# Mutating a minibinder against a bacterial HEPN domain

The target is a bacterial HEPN domain-containing protein.

Target sequence: MRRETQQLLDKAQRAVVAAETLLDHGDADFAAGRAYYAMFYVAEALLHEKDLRSRKHSGVIALFGETFAKTGAMDAKFHRWLLDAFDKRILADYGVEAVLTREDSAQMIAQAREFLDTVRRLLERKA

Starting binder: MTDEEVKERYLEVHDNPRALLALARELQAEIRAGPEPTEAEKEFARRAKARLRFLLDEGEEDGGITPELAAEIREALR

In silico complex, binder last:
């Protein structure tokens, strides 16, 4: 596992912990934002291991879908979860919809944790 | 469209601005024509439009959106 990959997974772990803390304080929107970034860092970590990267959030999500989900290298649910989290953040950022519920944010945190744990096991086994 | 069909089409087209625009237009037309749009149709119409705006802001210069397509997207978002 490359140094930058390990750093991205460490950022993802810190983002999950931050998301849990924010949710405990009743800040569901901020918690969801941290959960999204956790999933985003995990996706970047996998892409980095293949020397793939994008300057843009949409590029990371698309490359992950093409490289890992559509190929069957990763369960397609992880691409769906990443896209769902990203879209919910976009909706919140552009002021289109109401605040995410506590349940929405808790689900996103659980998804981020599973995605992170799965990728850590995958990359540690290959290392 | 069923809820599952809406979700699957969104996953297929989310990274293709022209196909995403087509999906957004289809969902909006169903919402306007039908008396009872599903929650999925409403949700994914909002998601598609928001994502189209995000793609415009993220960058037309990366070759994902031509100036002509950008104009079509802006018209649809107006």
């Amino acid at each position: 596992m490359r140094r930058e990959t390990q750093q991205l997974l460490d950022k993802a772990q810190r983002a999950v912990v931050a998301a849990e803390t924010l949710l405990d304080h009743g800040d569901a929107d901020f918690a969801a934002g941290r959960a999204y970034y956790a999933m985003f860092y995990v996706a970047e970590a996998l892409l980095h291991e293949k020397d793939l990267r994008s300057r843009k959030h949409s590029g990371v999500i698309a490359l992950f879908g093409e490289t890992f989900a559509k190929t069957g290298a990763m369960d397609a649910k992880f691409h769906r979860w990443l896209l769902d989290a990203f879209d919910k953040r976009i909706l919140a950022d552009y002021g289109v919809e109401a605040v995410l519920t506590r349940e929405d944010s808790a689900q996103m945190i659980a998804q981020a944790r599973e995605f992170l744990d799965t990728v850590r096991r995958l990359l540690e086994r290959k290392a | 469209m069923t809820d599952e069909e809406v979700k699957e089409r969104y996953l297929e087209v989310h990274d293709n601005p022209r196909a995403l625009l087509a999906l957004a237009r289809e969902l909006q037309a169903e919402i306007r024509a039908g008396p009872e749009p599903t929650e999925a149709e409403k949700e994914f119409a909002r998601r598609a439009k928001a994502r189209l705006r995000f793609l415009l802001d993220e960058g037309e210069e990366d070759g994902g959106i031509t100036p002509e397509l950008a104009a079509e997207i802006r018209e649809a978002l107006r």

Every structure and binding outcome here is a computer prediction, not a measurement.

## Binder helices 1 and 3

The first step mutates arginine 46 to tyrosine and arginine 53 to tryptophan, both in helix 3. Due to these mutations, the predicted interaction is undermined. Neither the start nor the variant docks convincingly, so contacts offer no explanation, and the start stays.

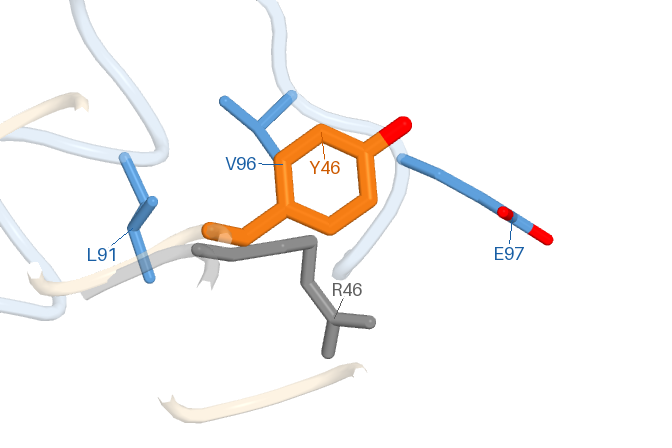
Arginine 46 to tyrosine beside target Leu91, Val96 and Glu97, with the old side chain gray, the new one orange and target residues blue. These views use one predicted model apiece and draw its polar contacts as dashes; some don't hold up in repeat predictions, and the text doesn't count them.

Introducing tyrosine 10 to isoleucine in helix 1, with phenylalanine 54 to tryptophan and glutamate 58 to asparagine in helix 3, lowers the expected affinity. The placement remains uncertain, and all three are dropped.

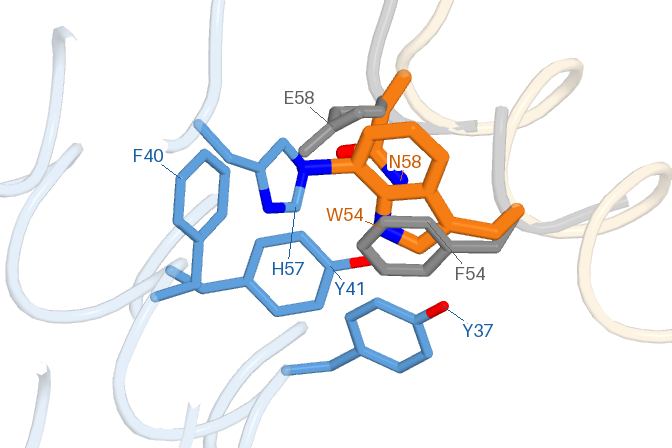
Phenylalanine 54 to tryptophan and glutamate 58 to asparagine near target Tyr37, Phe40, Tyr41 and His57, with the old binder laid onto the new pose.

Once arginine 47 to lysine is made in helix 3, the binder is predicted to grip more loosely than the start. The charge is conserved, and without a reliable pose the cause is unclear. Binder Arg47 stays.

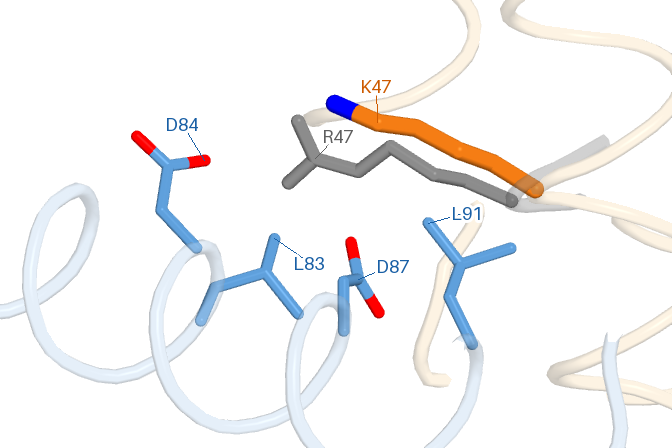
Arginine 47 to lysine beside target Leu83, Asp84, Asp87 and Leu91.

Mutating histidine 14 to tryptophan in helix 1 is thought to leave the binder better able to bind. A credible pose now appears, with binder Trp14 against target Ser58, Ile61, Ala62 and Leu83. The larger, more hydrophobic ring plausibly suits this mostly nonpolar patch. This becomes the best design so far.

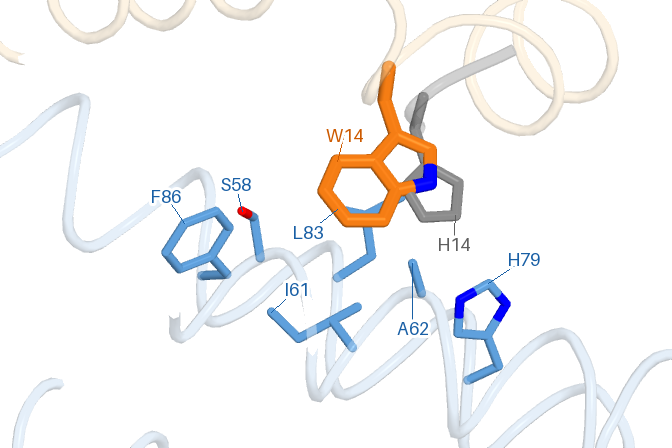
Histidine 14 to tryptophan among target Ser58, Ile61, Ala62, His79, Leu83 and Phe86.

## Helix 3 and the surrounding positions

For glutamine 28 to arginine in helix 2 with phenylalanine 54 to alanine in helix 3, the computed verdict is an improved binder. Binder position 28 makes no lasting contact either way. Binder Phe54 lay against target Ile90 and Tyr94; the alanine keeps only Tyr94, while binder Arg51 gains target Phe86. Less bulk may let the helix settle, though neither mutation is tested alone. Both carry forward.

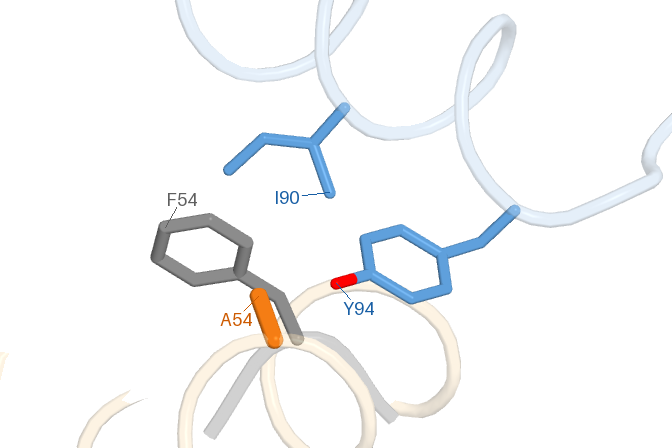
Phenylalanine 54 to alanine beside target Ile90 and Tyr94.

Due to alanine 50 to arginine and aspartate 62 to glutamate, both in helix 3, the modelled interaction is severely undermined. Binder Ala50 sat against target Ile90 and Leu91, and binder Asp62 grazed target Lys56; now no dependable pose remains. A long, charged arginine may fit poorly against those hydrophobic residues, but the glutamate could also contribute. Both are discarded.

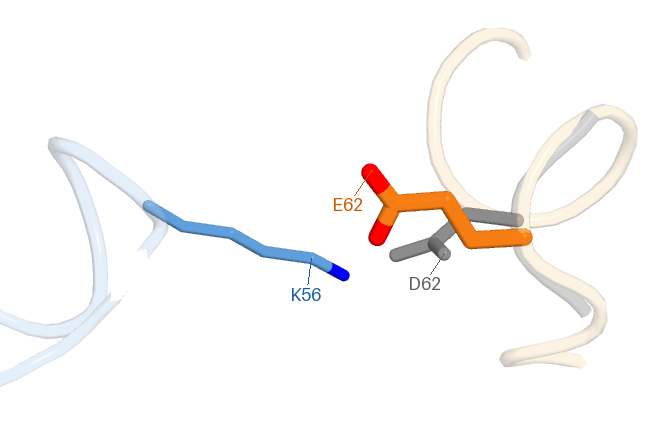
Aspartate 62 to glutamate near target Lys56, with the variant laid onto the earlier design's pose.

Introducing aspartate 15 to asparagine in a loop and arginine 32 to serine in helix 2 raises the predicted affinity. Binder Asp15 only brushed target Ala62, and the neutral asparagine brushes target Ser58 too. Binder position 32 has no persistent contact. Such faint changes explain little, but both mutations are kept.

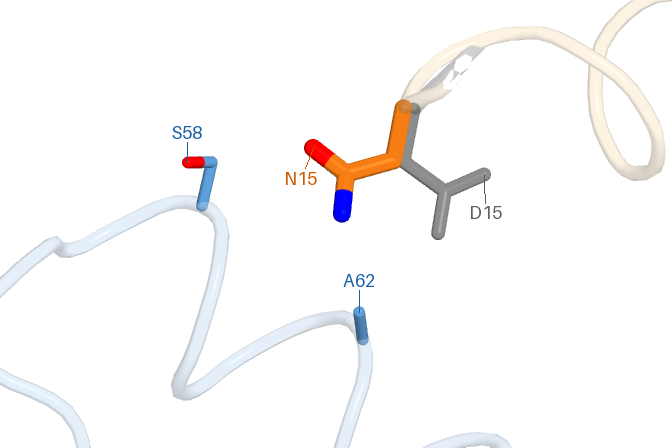
Aspartate 15 to asparagine beside target Ser58 and Ala62.

Once asparagine 16 to aspartate, glutamate 36 to arginine and threonine 66 to aspartate are made, the binder is expected to grip far more loosely than the best design so far. None of these loop positions holds onto the target before or after, so contacts do not explain the loss. All are dropped.

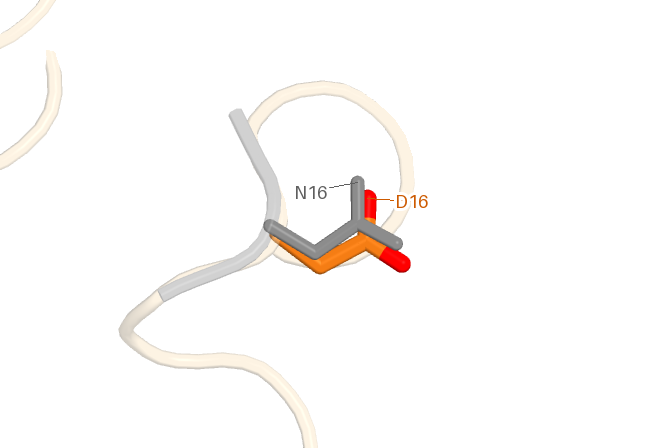
Asparagine 16 to aspartate, with no target residue close enough to draw.

## Around target Tyr94 and away from the interface

Mutating glutamate 43 to arginine and arginine 53 to leucine in helix 3 is predicted to leave the binder much less able to bind. Binder position 43 has no stable contact, and position 53 rests on target Tyr94 with either side chain. Binder Glu12 gains a salt bridge to target Lys70, while binder Arg46 and Ala54 reach target Val96 and Ile90, respectively. These gains leave the decline unexplained, and the pair is set aside.

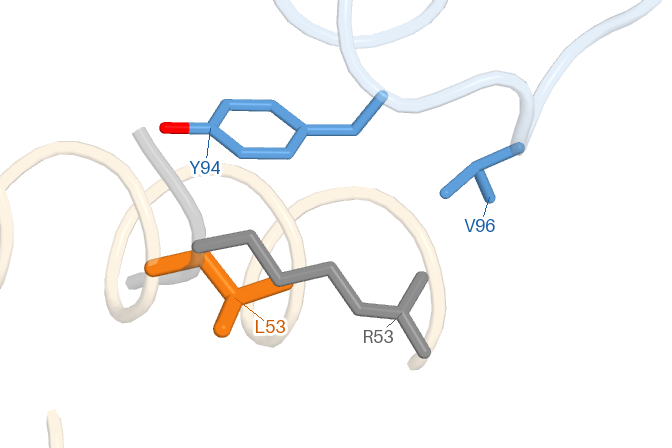
Arginine 53 to leucine beside target Tyr94 and Val96.

For phenylalanine 44 to histidine with arginine 53 to leucine, the computed verdict is a badly impaired binder. Binder Phe44 had no regular target contact and Arg53 lay on target Tyr94, but the variant has no trustworthy pose. The phenylalanine might support the binder's own helix packing. Neither mutation is kept.

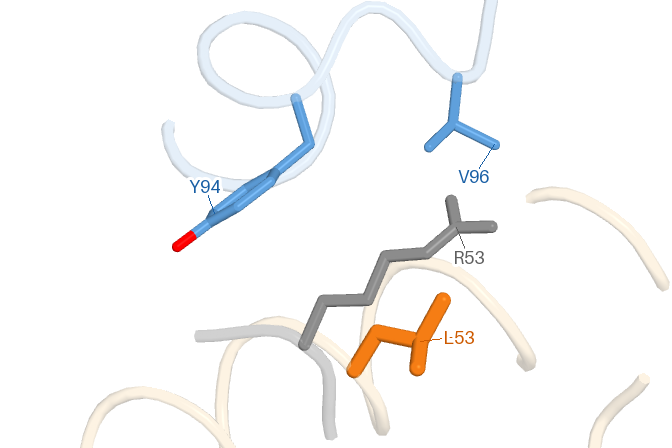
Arginine 53 to leucine near target Tyr94 and Val96, with the variant laid onto the earlier design's pose.

With alanine 22 to glutamate in helix 2, the predicted interaction is essentially undisturbed. Neither side chain engages the target, which may explain the tolerance, although binder Ala54 picks up target Ile90. The best design so far is unchanged.

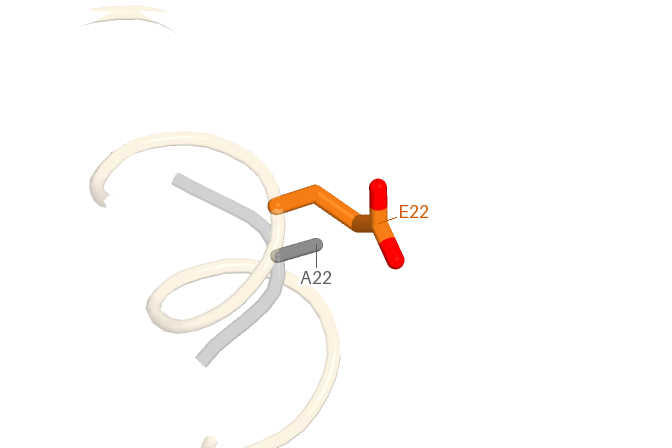
Alanine 22 to glutamate, with no target residue close enough to draw.

Introducing arginine 53 to leucine with threonine 66 to aspartate lowers the modelled affinity. Binder Leu53 touches target Tyr94 as the arginine did, and loop position 66 still makes no lasting contact. Every variant with this leucine fares worse, hinting that arginine suits the aromatic ring better, but the leucine is never tested alone. Both are dropped.

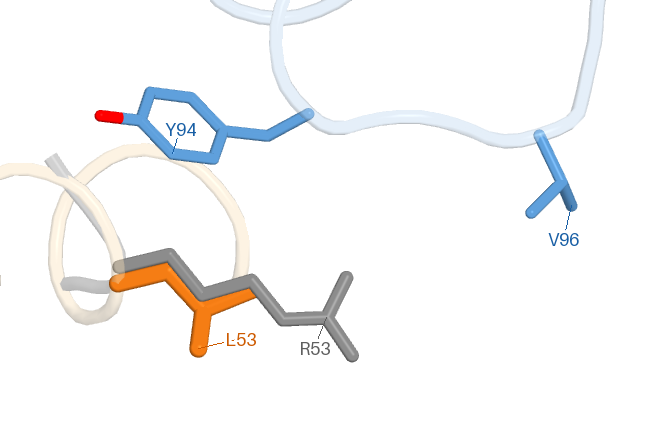
Arginine 53 to leucine next to target Tyr94 and Val96.

## Helix 1 and the far end of helix 3

Once valine 6 to isoleucine in helix 1, glycine 34 to isoleucine in a loop and glutamate 41 to aspartate in helix 3 are made, the binder is expected to grip more tightly than the best design so far. None of these positions contacts the target consistently, yet the pose shifts. Binder Lys7 gains a salt bridge to target Asp84 and packs against target Asp87. Meanwhile binder Glu4 approaches the like-charged Asp84, and binder Trp14 leaves target Ile61, Leu83 and Phe86. The benefit is presumably indirect, and all three carry forward.

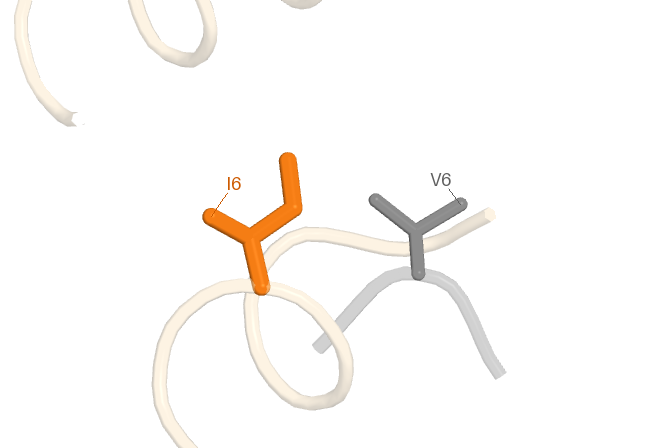
Valine 6 to isoleucine, with the old binder laid onto the new pose and no target residue close enough to draw.

Mutating lysine 7 to arginine, glutamate 58 to aspartate and aspartate 62 to glutamate is predicted to leave the binder far less able to bind. The salt bridge from binder position 7 moves from target Asp84 to Asp87, and binder Tyr10 stops packing on Asp87. Binder Asp58 keeps the hydrogen bonds to target His57 and Ser58 but loses the packing against them. Binder Glu62 touches target Arg55 and Lys56 but lacks the aspartate's salt bridge and backbone hydrogen bond to Arg55. Charges are unchanged, suggesting that length and shape matter. All three are discarded.

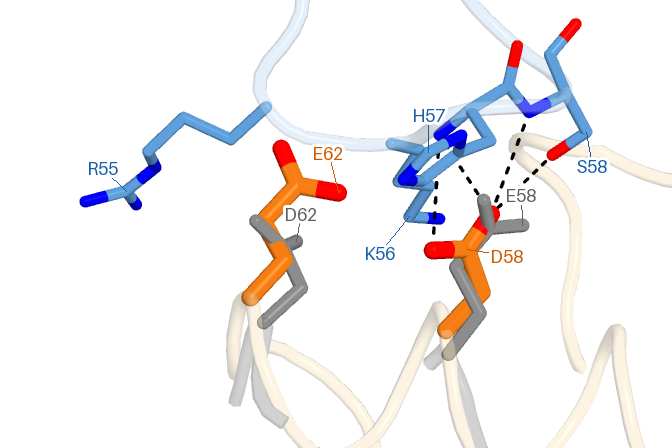
Glutamate 58 to aspartate and aspartate 62 to glutamate beside target Arg55, Lys56, His57 and Ser58.

For tyrosine 10 to histidine with aspartate 57 to glutamine, the computed verdict is a greatly impaired binder. Binder Tyr10 covered target Leu83, Phe86, Asp87 and Ile90 and hydrogen-bonded to Asp87; histidine merely skims Phe86 and Ile90. Binder Gln57 preserves the hydrogen bond to target Tyr94, so the smaller ring at 10 is the likelier cause. Binder Ala50 also loses target Val96, and binder Asp62 its backbone hydrogen bond to target Arg55. Neither mutation stays.

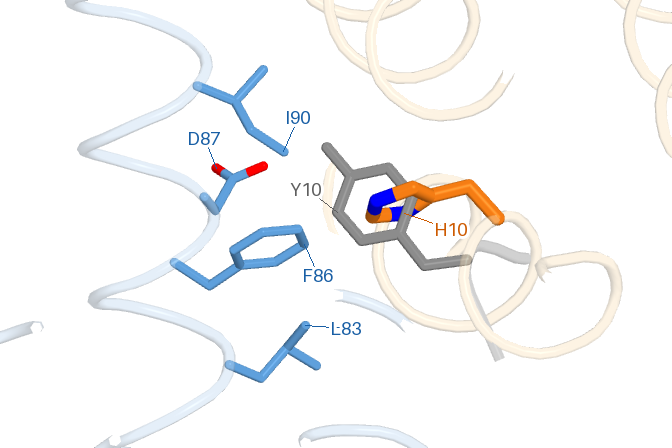
Tyrosine 10 to histidine beside target Leu83, Phe86, Asp87 and Ile90.

Due to lysine 7 to arginine and arginine 47 to glutamine, the predicted interaction is strongly undermined. Binder Gln47 keeps target Leu91 and adds Val96. Binder Arg7 still pairs with target Asp84, and binder Glu4 no longer sits near that like charge. However, binder Arg7 and Tyr10 both lose target Asp87, hydrogen bond included. Both Arg7 variants disturb Tyr10, so the bulkier side chain may unsettle this patch, though it is never isolated. The pair is dropped.

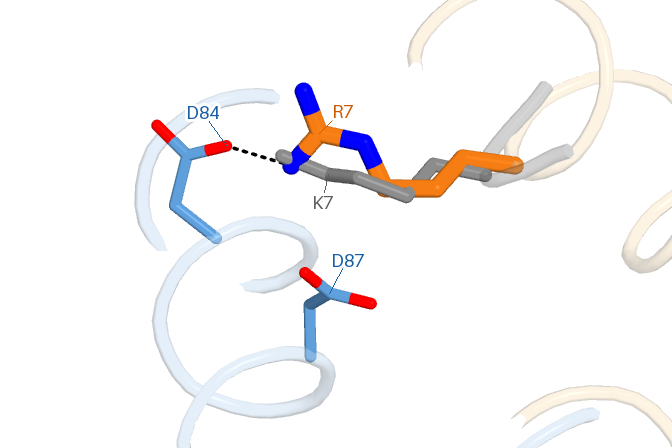
Lysine 7 to arginine beside target Asp84 and Asp87.

## The whole interface

The overall best design carries Ile6, Trp14, Asn15, Arg28, Ser32, Ile34, Asp41 and Ala54. It has a confidently modelled interface and is predicted to bind far better than the start.

Final binder: MTDEEIKERYLEVWNNPRALLALARELRAEISAIPEPTEADKEFARRAKARLRALLDEGEEDGGITPELAAEIREALR

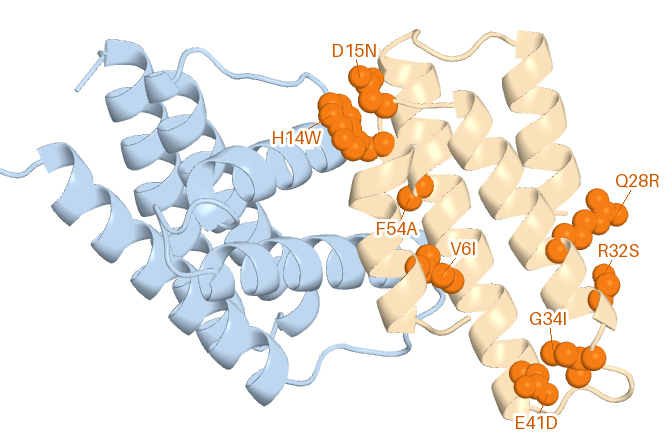
The final complex, with the target pale blue, the binder pale orange and side chains that differ from the start as orange spheres.

On binder helix 1, the predictions favor lysine at 7 for target Asp84, and tyrosine at 10 to cover target Leu83, Phe86 and Ile90 while hydrogen-bonding to Asp87. Binder Leu11 supplies hydrophobic packing against target Ile61, Ala62 and His79. Tryptophan at 14, the only mutation to help when made alone, ends up against target Lys56, Ser58, Gly59 and Ala62.

On binder helix 3, they favor small residues at 50 and 54, facing target Ile90, Tyr94 and Val96. Binder Arg47 and Arg51 lie against target Leu91, with Arg51 also forming a salt bridge to target Asp87. Binder Arg53 and Asp57 meet target Tyr94 through packing and a hydrogen bond, respectively. Two acids complete the interface: binder Glu58 hydrogen-bonds to target His57 and Ser58, and binder Asp62 pairs with target Arg55.

The predictions discourage arginine at binder positions 7 and 50, a smaller ring at 10, leucine at 53 and altered acid lengths at 58 and 62, although each was tried only alongside other mutations. Even positions that make no target contact can change the predicted binding substantially.